An Antibody Fv on a Sphingomonas HTH araC/xylS-Type Domain

One arginine stands out at this site: it sits near the end of a target helix, where an acidic side chain and an aromatic one from the antibody both reach it. The target is the HTH araC/xylS-type domain-containing protein from Sphingomonas sp. T1, and the binder is an antibody Fv. Proteins of this family typically regulate transcription by binding DNA. Structures and outcomes here are all computed, not measured, so whether any design truly binds is unknown.

Target sequence: MKPLGYRGLMPLYAAIAGFALYLGIAGWRYLALPFPALDTLEHPEVRSPAVRNWQAQGEEWATRIRDNGWYRDDALTLRRLASLLATNETYVSRALNEGLGVGFSDFVNGLRCEDVAAALAADDSRPVLAIALDAGFSSKASFNRAFQRRYGRSPSAYRASRKR

Starting design: VH: QVQLVQSGAELKKPGASVKLSCKASGYKFVKYGRSWVKQATGQGLEWIGEIEPRYDLTYYNEKFKGRATLTADKSTSTAYMELRSLRSEDSAVYFCARSFLFFGPHIWGTGTTVTVSS VL: DIQMTQSPSSLSASVGDRVTITCKASDHIDYYVAWYQQKPGQAPRLLISGASILRTGVPSRFSGSGTGKDYTLTISSLQPEDFATYYCQQIPQAPRTFGGGTKVEIK

Structure prediction before any mutation:
């Protein structure tokens, strides 16, 4: 049988967090982290000012994501991002959507587009697709759509407008 | 406390240029973009352009392309907008505002009044 | 360029009224709309981002909705401090165009 049903049970928790706090109960009680469900959102009201300030949380996490370059990983997922931020997918999604008004894919692609635009402005001689792949785009179609949407023109037109 | 302090009022003649400043404090300057917005007296808001100071990336409203230049000085945490070949219709209040990717401008300067008269 | 057609251009209302202001985009903008309040002599104040996200410190009587091309700002019960001009802005594409504004006046 699994090692100890409940006791060591919450080994998930111990394994995940190495939580010192885990030691007493397998502290996976209700706090098996509220990230799985929307229901976690309606009760943190006691801590509302801190938790409900999704604008500040979103700005902080967005800045960390940009500064660490995590968006350059073409396989980046919301789950992986939550792990990198030491939190859960629900909170990251709320910080982006409710705090910043932007979806995960649009946010990540926006940062990738910034990288491409910077390279084009610096007269990088590599093929545009190579620059886009290095920025974290996984397909030409998704890159072209994101770049056109953000800058209102093709990558080559953007480079021409920055000539010199 | 985050603040954007804009330069003082300017009185100019047609054909002249003006360079407006927007000094940021209370946050890391390069982490956020700067948008510039025009409002003529009694009129609505008109987006001029934006600069992302990390890479000096700029993009402009085509109406102002060729006449407006956005720059940033990271060492002084100051963004600049230069508007050349001034016309009477350029008389307006010019705002700067902090932006980041898909965030609309959320922290605004107090505006700089530019008056162009012959 | 995406045009934002805002209506009405002005309206008169009494304290306690429900006020609705609309913006119609000339192209699909995927809910990335911001709403601003501006009082005379002041800079604009961001009320709503992402079409429906109420910014910190903005009273809950303000709400936003919409998708595609059609977006709405609603004030559920107008207060004396709400008499101002309101603007929408599309964010996704440069130039990041504003609507023409809606002046809300006391009746």
């Amino acid at each position: 049988m699994k090692p100890l049903g409940y006791r060591g049970l919450m080994p998930l928790y111990a394994a995940i967090a190495g939580f010192a706090l885990y030691l007493g109960i397998a502290g996976w009680r209700y706090l098996a982290l509220p990230f799985p469900a929307l229901d976690t959102l309606e009760h943190p009201e006691v801590r509302s000012p801190a938790v409900r300030n999704w604008q500040a949380q979103g700005e902080e996490w967005a800045t960390r994501i940009r500064d660490n370059g995590w968006y350059r990983d073409d396989a980046l997922t919301l789950r992986r991002l939550a792990s990198l931020l030491a939190t859960n997918e629900t909170y990251v999604s709320r910080a982006l959507n409710e705090g910043l008004g932007v979806g995960f894919s649009d946010f990540v692609n926006g940062l990738r587009c910034e990288d491409v635009a910077a390279a084009l402005a610096a007269d990088d001689s590599r093929p545009v697709l190579a620059i886009a792949l290095d920025a974290g785009f996984s397909s030409k179609a998704s890159f072209n759509r994101a770049f056109q949407r953000r800058y209102g023109r093709s990558p080559s037109a953007y480079r021409a407008s920055r000539k010199r | 406390q985050v603040q954007l302090v804009q330069s003082g009022a300017e009185l100019k003649k047609p054909g002249a240029s003006v360079k407006l400043s927007c000094k940021a404090s209370g946050y890391k300057f390069v982490k956020y973009g700067r948008s510039w917005v025009k409002q003529a007296t009694g009129q609505g808001l008109e987006w001029i352009g934006e600069i992302e100071p990390r890479y000096d990336l700029t993009y402009y409203n085509e109406k102002f392309k060729g006449r407006a230049t956005l720059t940033a000085d990271k060492s002084t945490s100051t963004a600049y907008m230069e508007l050349r070949s001034l016309r009477s219709e350029d008389s307006a209040v010019y705002f700067c505002a902090r932006s980041f990717l898909f965030f609309g401008p959320h922290i605004w300067g107090t505006g700089t009044t530019v008056t162009v008269s012959s | 360029d995406i045009q934002m057609t805002q209506s009405p251009s002005s309206l008169s209302a009494s304290v306690g009224d429900r006020v609705t202001i609309t913006c119609k985009a000339s192209d699909h903008i995927d809910y990335y709309v911001a709403w601003y309040q501006q009082k005379p002599g002041q800079a604009p104040r961001l009320l709503i981002s992402g079409a429906s996200i109420l910014r910190t410190g903005v009273p809950s009587r303000f709400s936003g909705s919409g998708t595609g091309k059609d977006y709405t700002l609603t004030i559920s019960s107008l207060q004396p401090e709400d008499f101002a001009t309101y603007y929408c802005q599309q964010i996704p594409q440069a130039p990041r165009t504003f609507g023409g504004g809606t002046k809300v006046e006391i009746k």

Numbering runs sequentially along each chain shown, with HC and LC marking the binder's chains. The arginine is target Arg149, met by LC Asp30 and LC Tyr32. Around it the surface mixes acids (Glu59, Asp67, Asp106, Glu114), bases (Arg66, Arg150, Arg162) and greasy patches (Ala62, Leu100, Phe107, Leu111). HC covers most of the helical face, while LC covers the stretch from Asn97 to Gly103 and the region around Arg149. The starting design is the first current lead.

1. Q: LC Ala94, in CDR-L3, comes only lightly near target Arg150. Would valine in place of LC Ala94 hurt how this binder sticks to the target?
A: No, it should help, by prediction, and the swap is kept. LC residue 94 now shares a backbone-to-backbone hydrogen bond with Arg150, and the LC Gln93 side chain bonds to the backbone of Arg149. Some contacts elsewhere are lost, including HC Phe103 on Leu100. The valine side chain does not make the new bond itself; perhaps its extra bulk helps the loop settle.

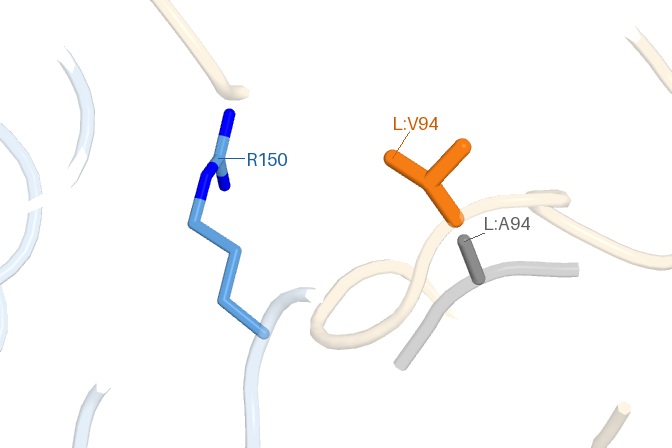
Valine in place of LC Ala94 near target Arg150, with the old side chain gray, the new one orange and the target's residues blue. In every panel, a dashed line is a polar contact in that particular model; only those that persist from model to model count as bonds in the text.

2. Q: LC Ile53, in CDR-L2, rests against target Glu98. Can you tell me, please, whether binding to the target gets worse or better with tyrosine in place of LC Ile53?
A: Most likely neither, so the current lead stays. The modelled tyrosine touches Asn97 as well as Glu98. The added contact brings no predicted gain, perhaps because it is a modest one at a polar spot.

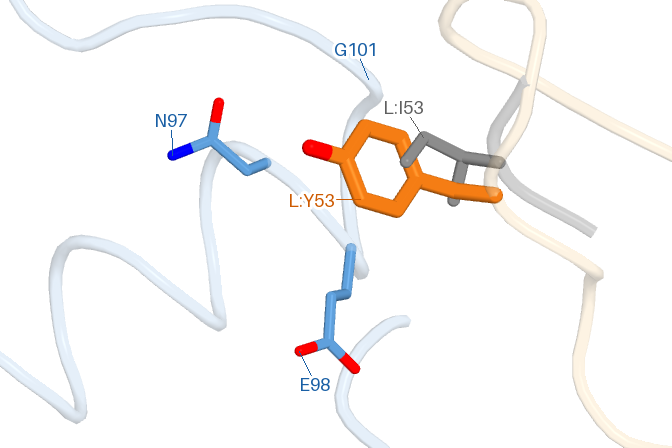
Tyrosine in place of LC Ile53, shown with target Asn97, Glu98 and Gly101.

3. Q: HC Phe100, in CDR-H3, lies against target Glu59, Ala62 and Leu100. Does alanine in place of HC Phe100 bring about stronger binding than that of the current lead?
A: No, binding is predicted to weaken, and the candidate is dropped. Ala100 keeps no lasting contact with the target. Neighbors adjust: HC Leu101 trades Phe107 for Gly110 and Glu114, and HC Phe103 reaches Leu100. That probably does not replace the large aromatic surface that was removed.

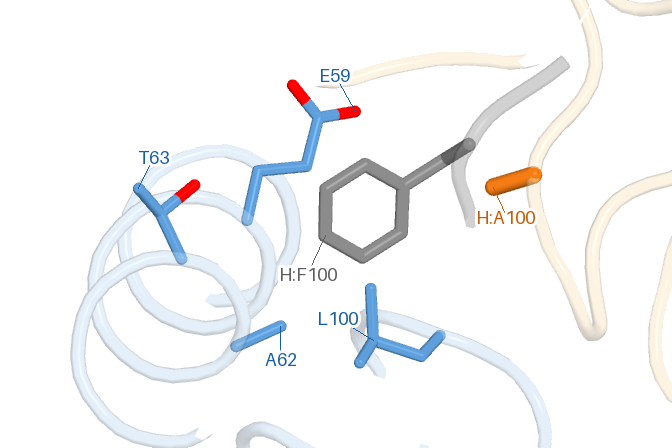
Alanine in place of HC Phe100, shown with target Glu59, Ala62, Thr63 and Leu100.

4. Q: LC Pro92, in CDR-L3, only grazes target Arg149 and Arg150. Would leucine in place of LC Pro92 hurt how this binder sticks to the target?
A: No, the prediction is that it helps, and the current lead now carries Leu92 alongside Val94. The leucine lies firmly against Arg149, while LC Asp30 gives up some of its own contact there. A likely reason is that the longer, flexible side chain covers more of the arginine.

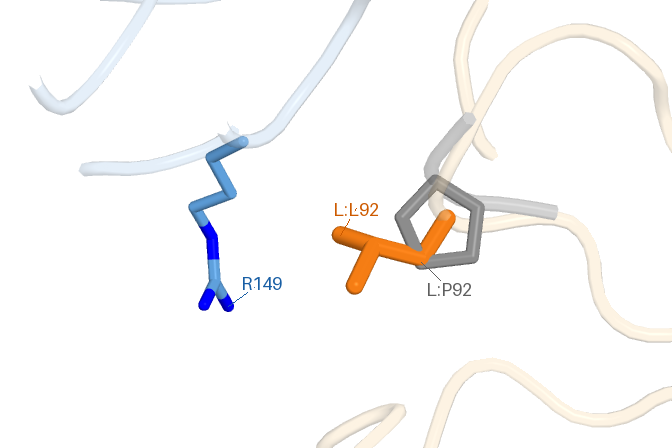
Leucine in place of LC Pro92 beside target Arg149.

5. Q: LC Asp30, in CDR-L1, forms a salt bridge with target Arg149. Can you tell me, please, whether binding gets worse or better with arginine in place of LC Asp30?
A: Worse, most likely, and by a wide margin, so the current lead stands. The new arginine finds a salt bridge with target Asp106, but it also sits close to Arg149. Replacing an attraction with a repulsion between like charges probably costs more than the new bridge returns.

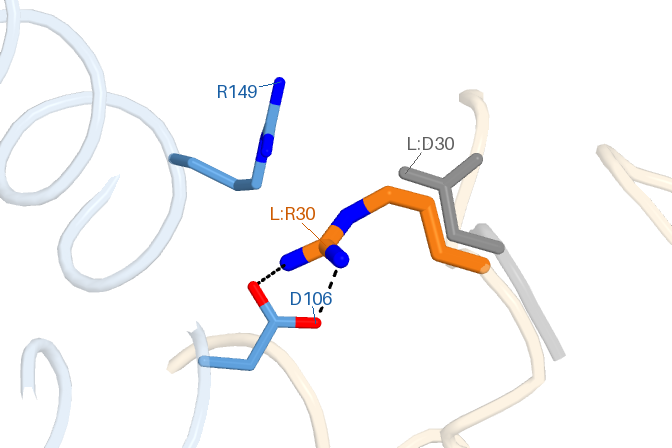
Arginine in place of LC Asp30, shown with target Asp106 and Arg149.

6. Q: LC Ile53 still rests against target Glu98. Does histidine in place of LC Ile53 bring about stronger binding than that of the current lead?
A: No; predicted binding matches the current lead, which is unchanged. The histidine side chain hydrogen-bonds to the backbone of Asn97 and keeps the contact with Glu98. One polar bond may simply offset the loss of greasy surface.

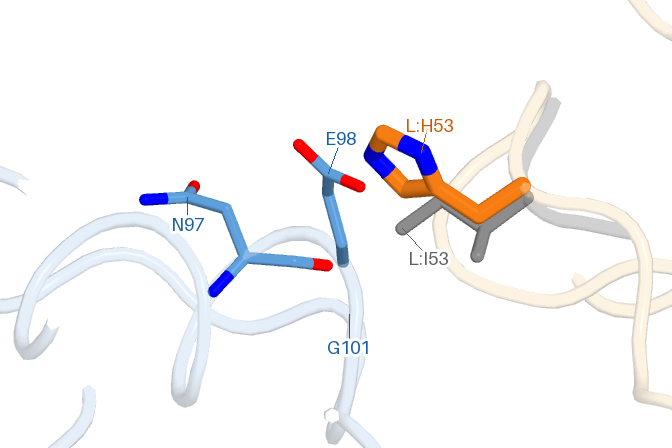
Histidine in place of LC Ile53, shown with target Asn97, Glu98 and Gly101.

7. Q: This candidate has three swaps: tyrosine in place of HC Phe103, glutamate in place of LC Arg55 and leucine in place of LC Ile91. HC Phe103 touches target Leu100. The LC Arg55 side chain hydrogen-bonds to target Gln55 and to the backbone of Glu98 and Gly99. LC Ile91 touches nothing on the target. Would the trio hurt how this binder sticks to the target?
A: Yes, it's predicted to hurt, and badly; the trio is dropped. The whole binder shifts. HC Tyr103 gains contacts with Gln55 and Gly99 and a backbone-to-backbone bond with Leu100, but LC Glu55 merely brushes Gln55, and LC Leu91 still touches nothing. HC Glu52 gains a salt bridge with Arg150, while LC Gln93 loses its bond to Arg149. The loss of LC Arg55's bonds may matter, but the swaps cannot be separated.

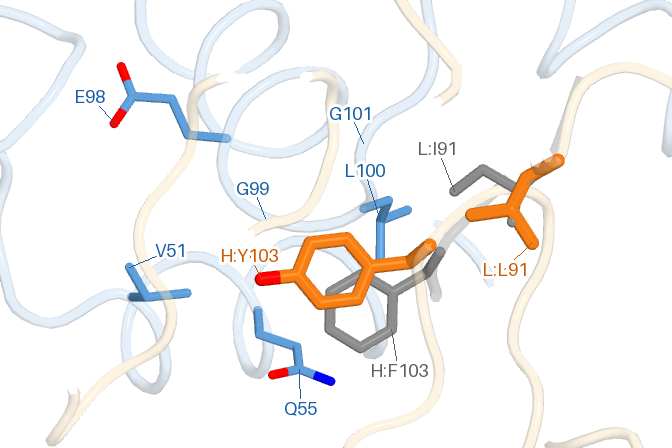
Tyrosine in place of HC Phe103 and leucine in place of LC Ile91, with the old binder laid onto the new pose, near target Gln55, Gly99 and Leu100.

8. Q: Three HC swaps come together: tyrosine in place of Arg54, serine in place of Thr58 and glycine in place of Leu101. Arg54 lies on target Arg66, with Arg72 also near, both of its own charge. Thr58 bonds through its backbone to target Arg162. Leu101 touches target Phe107 and Leu111. Can you tell me, please, whether binding gets worse or better with this variant?
A: Most likely neither, so the current lead holds. Tyr54 stays on Arg66 and adds a hydrogen bond to Asp67, Ser58 keeps the backbone bond, and Gly101 touches nothing. Relief from like charges at 54 may balance the greasy contact lost at 101, though the trio cannot show this.

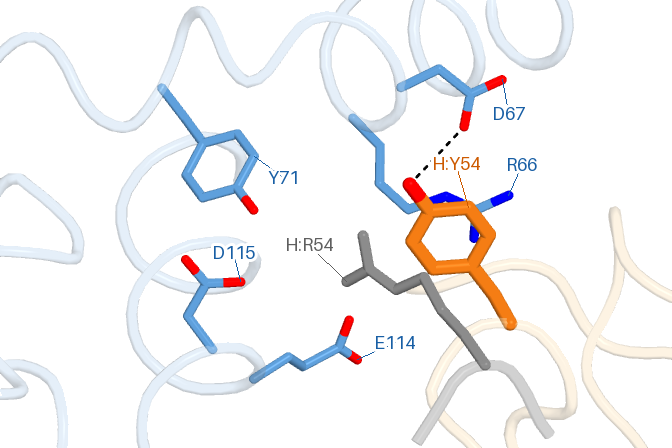
Tyrosine in place of HC Arg54, shown with target Arg66, Asp67, Tyr71, Glu114 and Asp115.

9. Q: The swaps here are phenylalanine in place of HC Val30, arginine in place of LC Asp30 and aspartate in place of LC Tyr32. HC Val30 hardly meets target Arg66. LC Asp30 has its salt bridge with Arg149. LC Tyr32 lies on Val102 and Asp106, its side chain bonding to Asp106 and to the backbone of Gly103. Does the trio bring about stronger binding than that of the current lead?
A: No, binding is predicted to weaken greatly, and none of the three is kept. LC Arg30 pairs with Asp106 but again crowds Arg149, while LC Asp32 forms a salt bridge with Arg149. HC Phe30 touches nothing, and HC Tyr32 loses its bond to Glu59. Like charges at Arg149 are a plausible part of the cost, with no way to divide the blame.

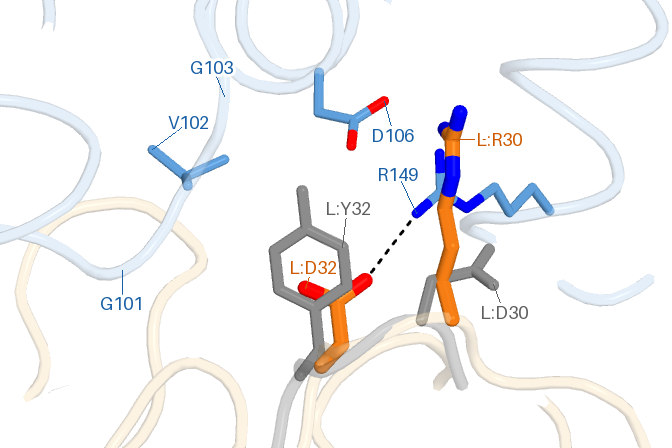
Aspartate in place of LC Tyr32 and arginine in place of LC Asp30, shown with target Val102, Gly103, Asp106 and Arg149.

10. Q: LC Thr56, in CDR-L2, has no lasting contact with the target. Would leucine in place of LC Thr56 hurt how this binder sticks to the target?
A: No, likely no real effect, and the current lead stays. The leucine comes only faintly near target Asn53. The position probably lies too far out for its side chain to matter much.

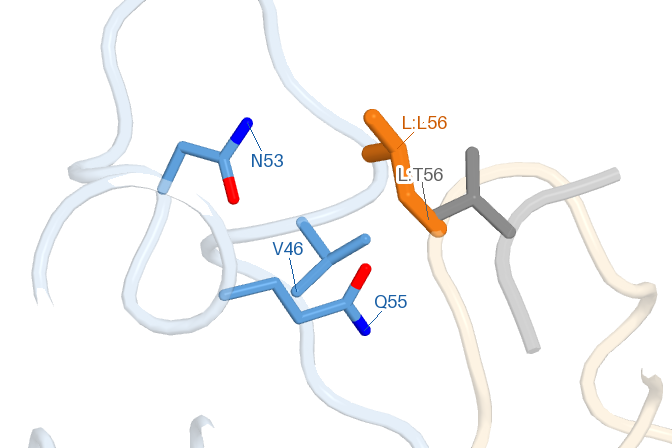
Leucine in place of LC Thr56, shown with target Val46, Asn53 and Gln55.

11. Q: Serine replaces HC Lys31, tyrosine replaces HC Arg54 and phenylalanine replaces LC Tyr32. HC Lys31 touches target Thr63, pairs with Asp67, bonds through its backbone to Arg66 and sits near that residue's like charge. HC Arg54 lies on Arg66, near Arg72. LC Tyr32 contacts Val102 and Asp106, with side-chain bonds to Asp106 and the Gly103 backbone. Can you tell me, please, whether binding gets worse or better with this variant?
A: Better, most likely, and all three swaps join the current lead. HC Ser31 keeps the backbone bond, HC Tyr54 still covers Arg66, and LC Phe32 still covers Val102 and Asp106. LC Tyr31 takes over the bonds to Asp106 and Gly103. Removing two positive charges near Arg66 probably helps, but no single swap can claim the gain.

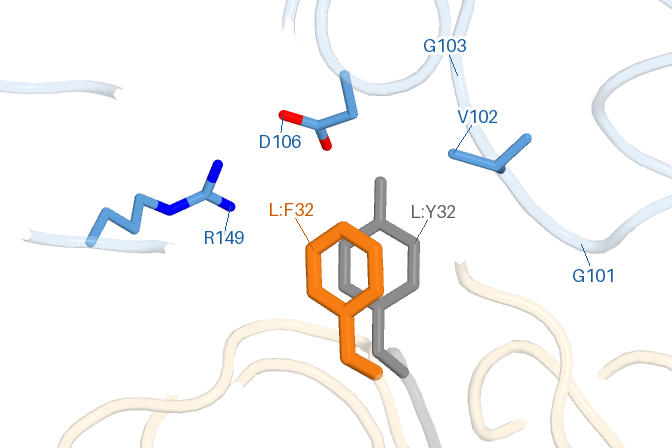
Phenylalanine in place of LC Tyr32, shown with target Val102, Gly103, Asp106 and Arg149.

12. Q: LC Tyr31 now touches target Val102, and its side chain bonds to Asp106 and to the backbone of Gly103. Does asparagine in place of LC Tyr31 bring about stronger binding than that of the current lead?
A: No; predicted binding matches the current lead, which stays. Asn31 makes no lasting contact. LC Asp30 settles against Arg149, LC Gln93 touches Tyr151, and LC Leu54 bonds through its backbone to target Gln55. These gains may make up the difference, though the contacts do not settle it.

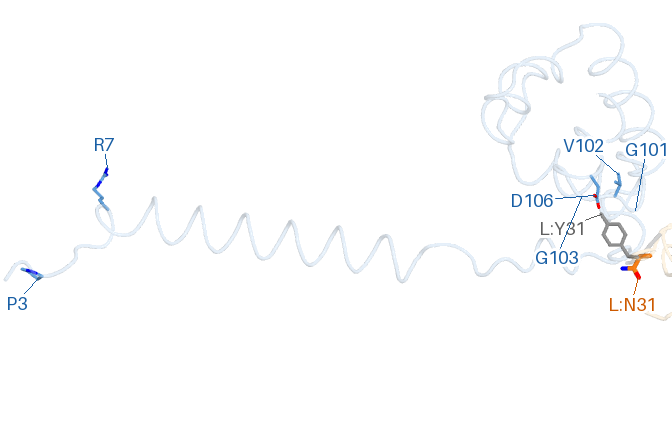
Asparagine in place of LC Tyr31, shown with target Val102, Gly103 and Asp106.

13. Q: Lysine replaces HC Tyr54, tyrosine replaces LC Arg55 and leucine replaces LC Gln93. HC Tyr54 covers target Arg66. The LC Arg55 side chain bonds to Gln55 and the Gly99 backbone. LC Gln93 touches Arg149 and Arg150, its side chain bonding to the Arg149 backbone. Would the trio hurt how this binder sticks to the target?
A: Yes, the prediction is a large loss, and the current lead is kept. HC Lys54 faces the like charges of Arg66 and Arg72. LC Tyr55 keeps Gln55 but loses Gly99, and LC Leu93 moves to Tyr151 and Gly152. New HC salt bridges, Lys28 to Asp67 and Glu52 to Arg66, do not rescue it. Charge repulsion and lost polar bonds both fit, but neither is isolated.

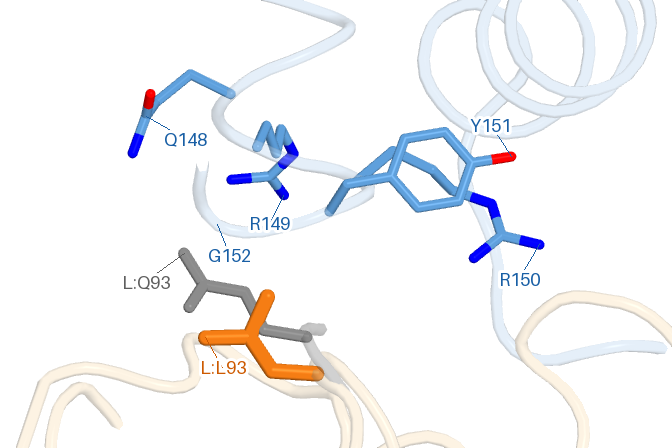
Leucine in place of LC Gln93, shown with target Arg149, Arg150, Tyr151 and Gly152.

14. Q: LC Ile53 touches target Glu98 in the current lead too. Can you tell me, please, whether binding gets worse or better with tyrosine in place of LC Ile53 on this newer background?
A: Most likely neither, and the current lead is unchanged. The tyrosine again reaches Asn97 and Glu98. HC Tyr59 exchanges its contact with Tyr151 for a hydrogen bond to Tyr158, and LC Arg55 loses its bond to Gln55. Small gains and losses probably cancel.

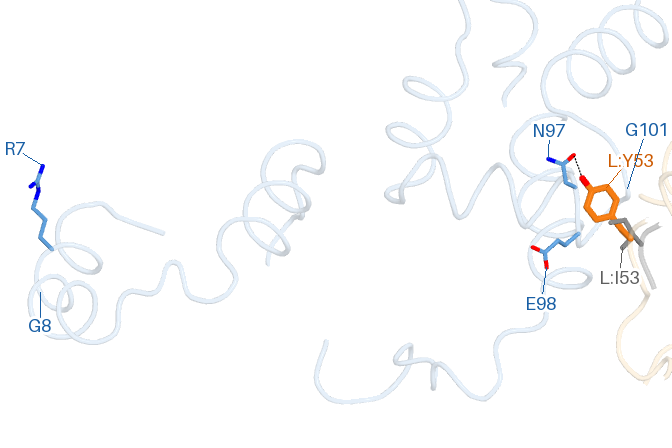
Tyrosine in place of LC Ile53 on the newer background, shown with target Asn97, Glu98 and Gly101.

The best design overall is the current lead from paragraph 11, carrying HC Ser31, HC Tyr54, LC Phe32, LC Leu92 and LC Val94. It is predicted to bind far better than the starting design.

Final design: VH: QVQLVQSGAELKKPGASVKLSCKASGYKFVSYGRSWVKQATGQGLEWIGEIEPYYDLTYYNEKFKGRATLTADKSTSTAYMELRSLRSEDSAVYFCARSFLFFGPHIWGTGTTVTVSS VL: DIQMTQSPSSLSASVGDRVTITCKASDHIDYFVAWYQQKPGQAPRLLISGASILRTGVPSRFSGSGTGKDYTLTISSLQPEDFATYYCQQILQVPRTFGGGTKVEIK

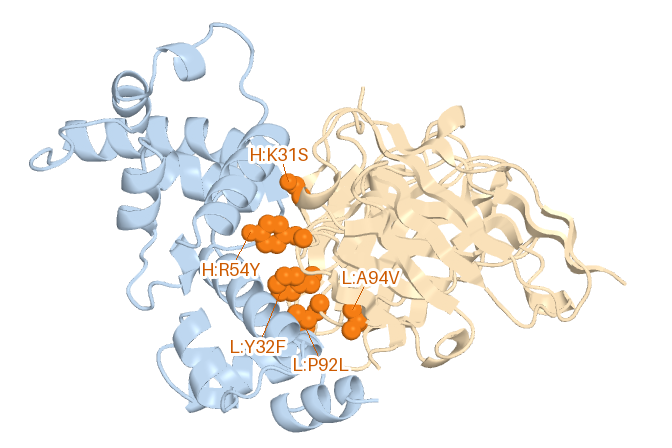
The whole final complex, with the target pale blue, the binder pale orange and the side chains that differ from the start shown as orange spheres.

What does this target want from a binder? Around Arg149, the predictions favor an acid at LC 30 and a leucine at LC 92; arginine at LC 30 fails alone and in company. Valine at LC 94 is also favored, though its contacts explain little. In CDR-H3, HC 100 calls for a large aromatic side chain against Ala62, since alanine alone weakens predicted binding.

Near Arg66 and Arg72, the predictions lean toward an uncharged aromatic at HC 54 and away from a base, and they accept a small serine at HC 31. At LC 32, an aromatic ring over Val102 suits the site, while aspartate appears only in a failed trio. LC Arg55 and LC Gln93 look worth keeping for their polar bonds. All of these rest on grouped swaps, so they stay tentative.

LC 31, 53 and 56 tolerate the changes tried and offer little leverage. HC Leu101 may matter less than its contacts suggest, as its loss was masked or harmless within a neutral trio. HC Arg98, paired with Glu59, was never varied, so its worth remains an expectation. Above all, avoid placing new positive charge beside the target's arginines.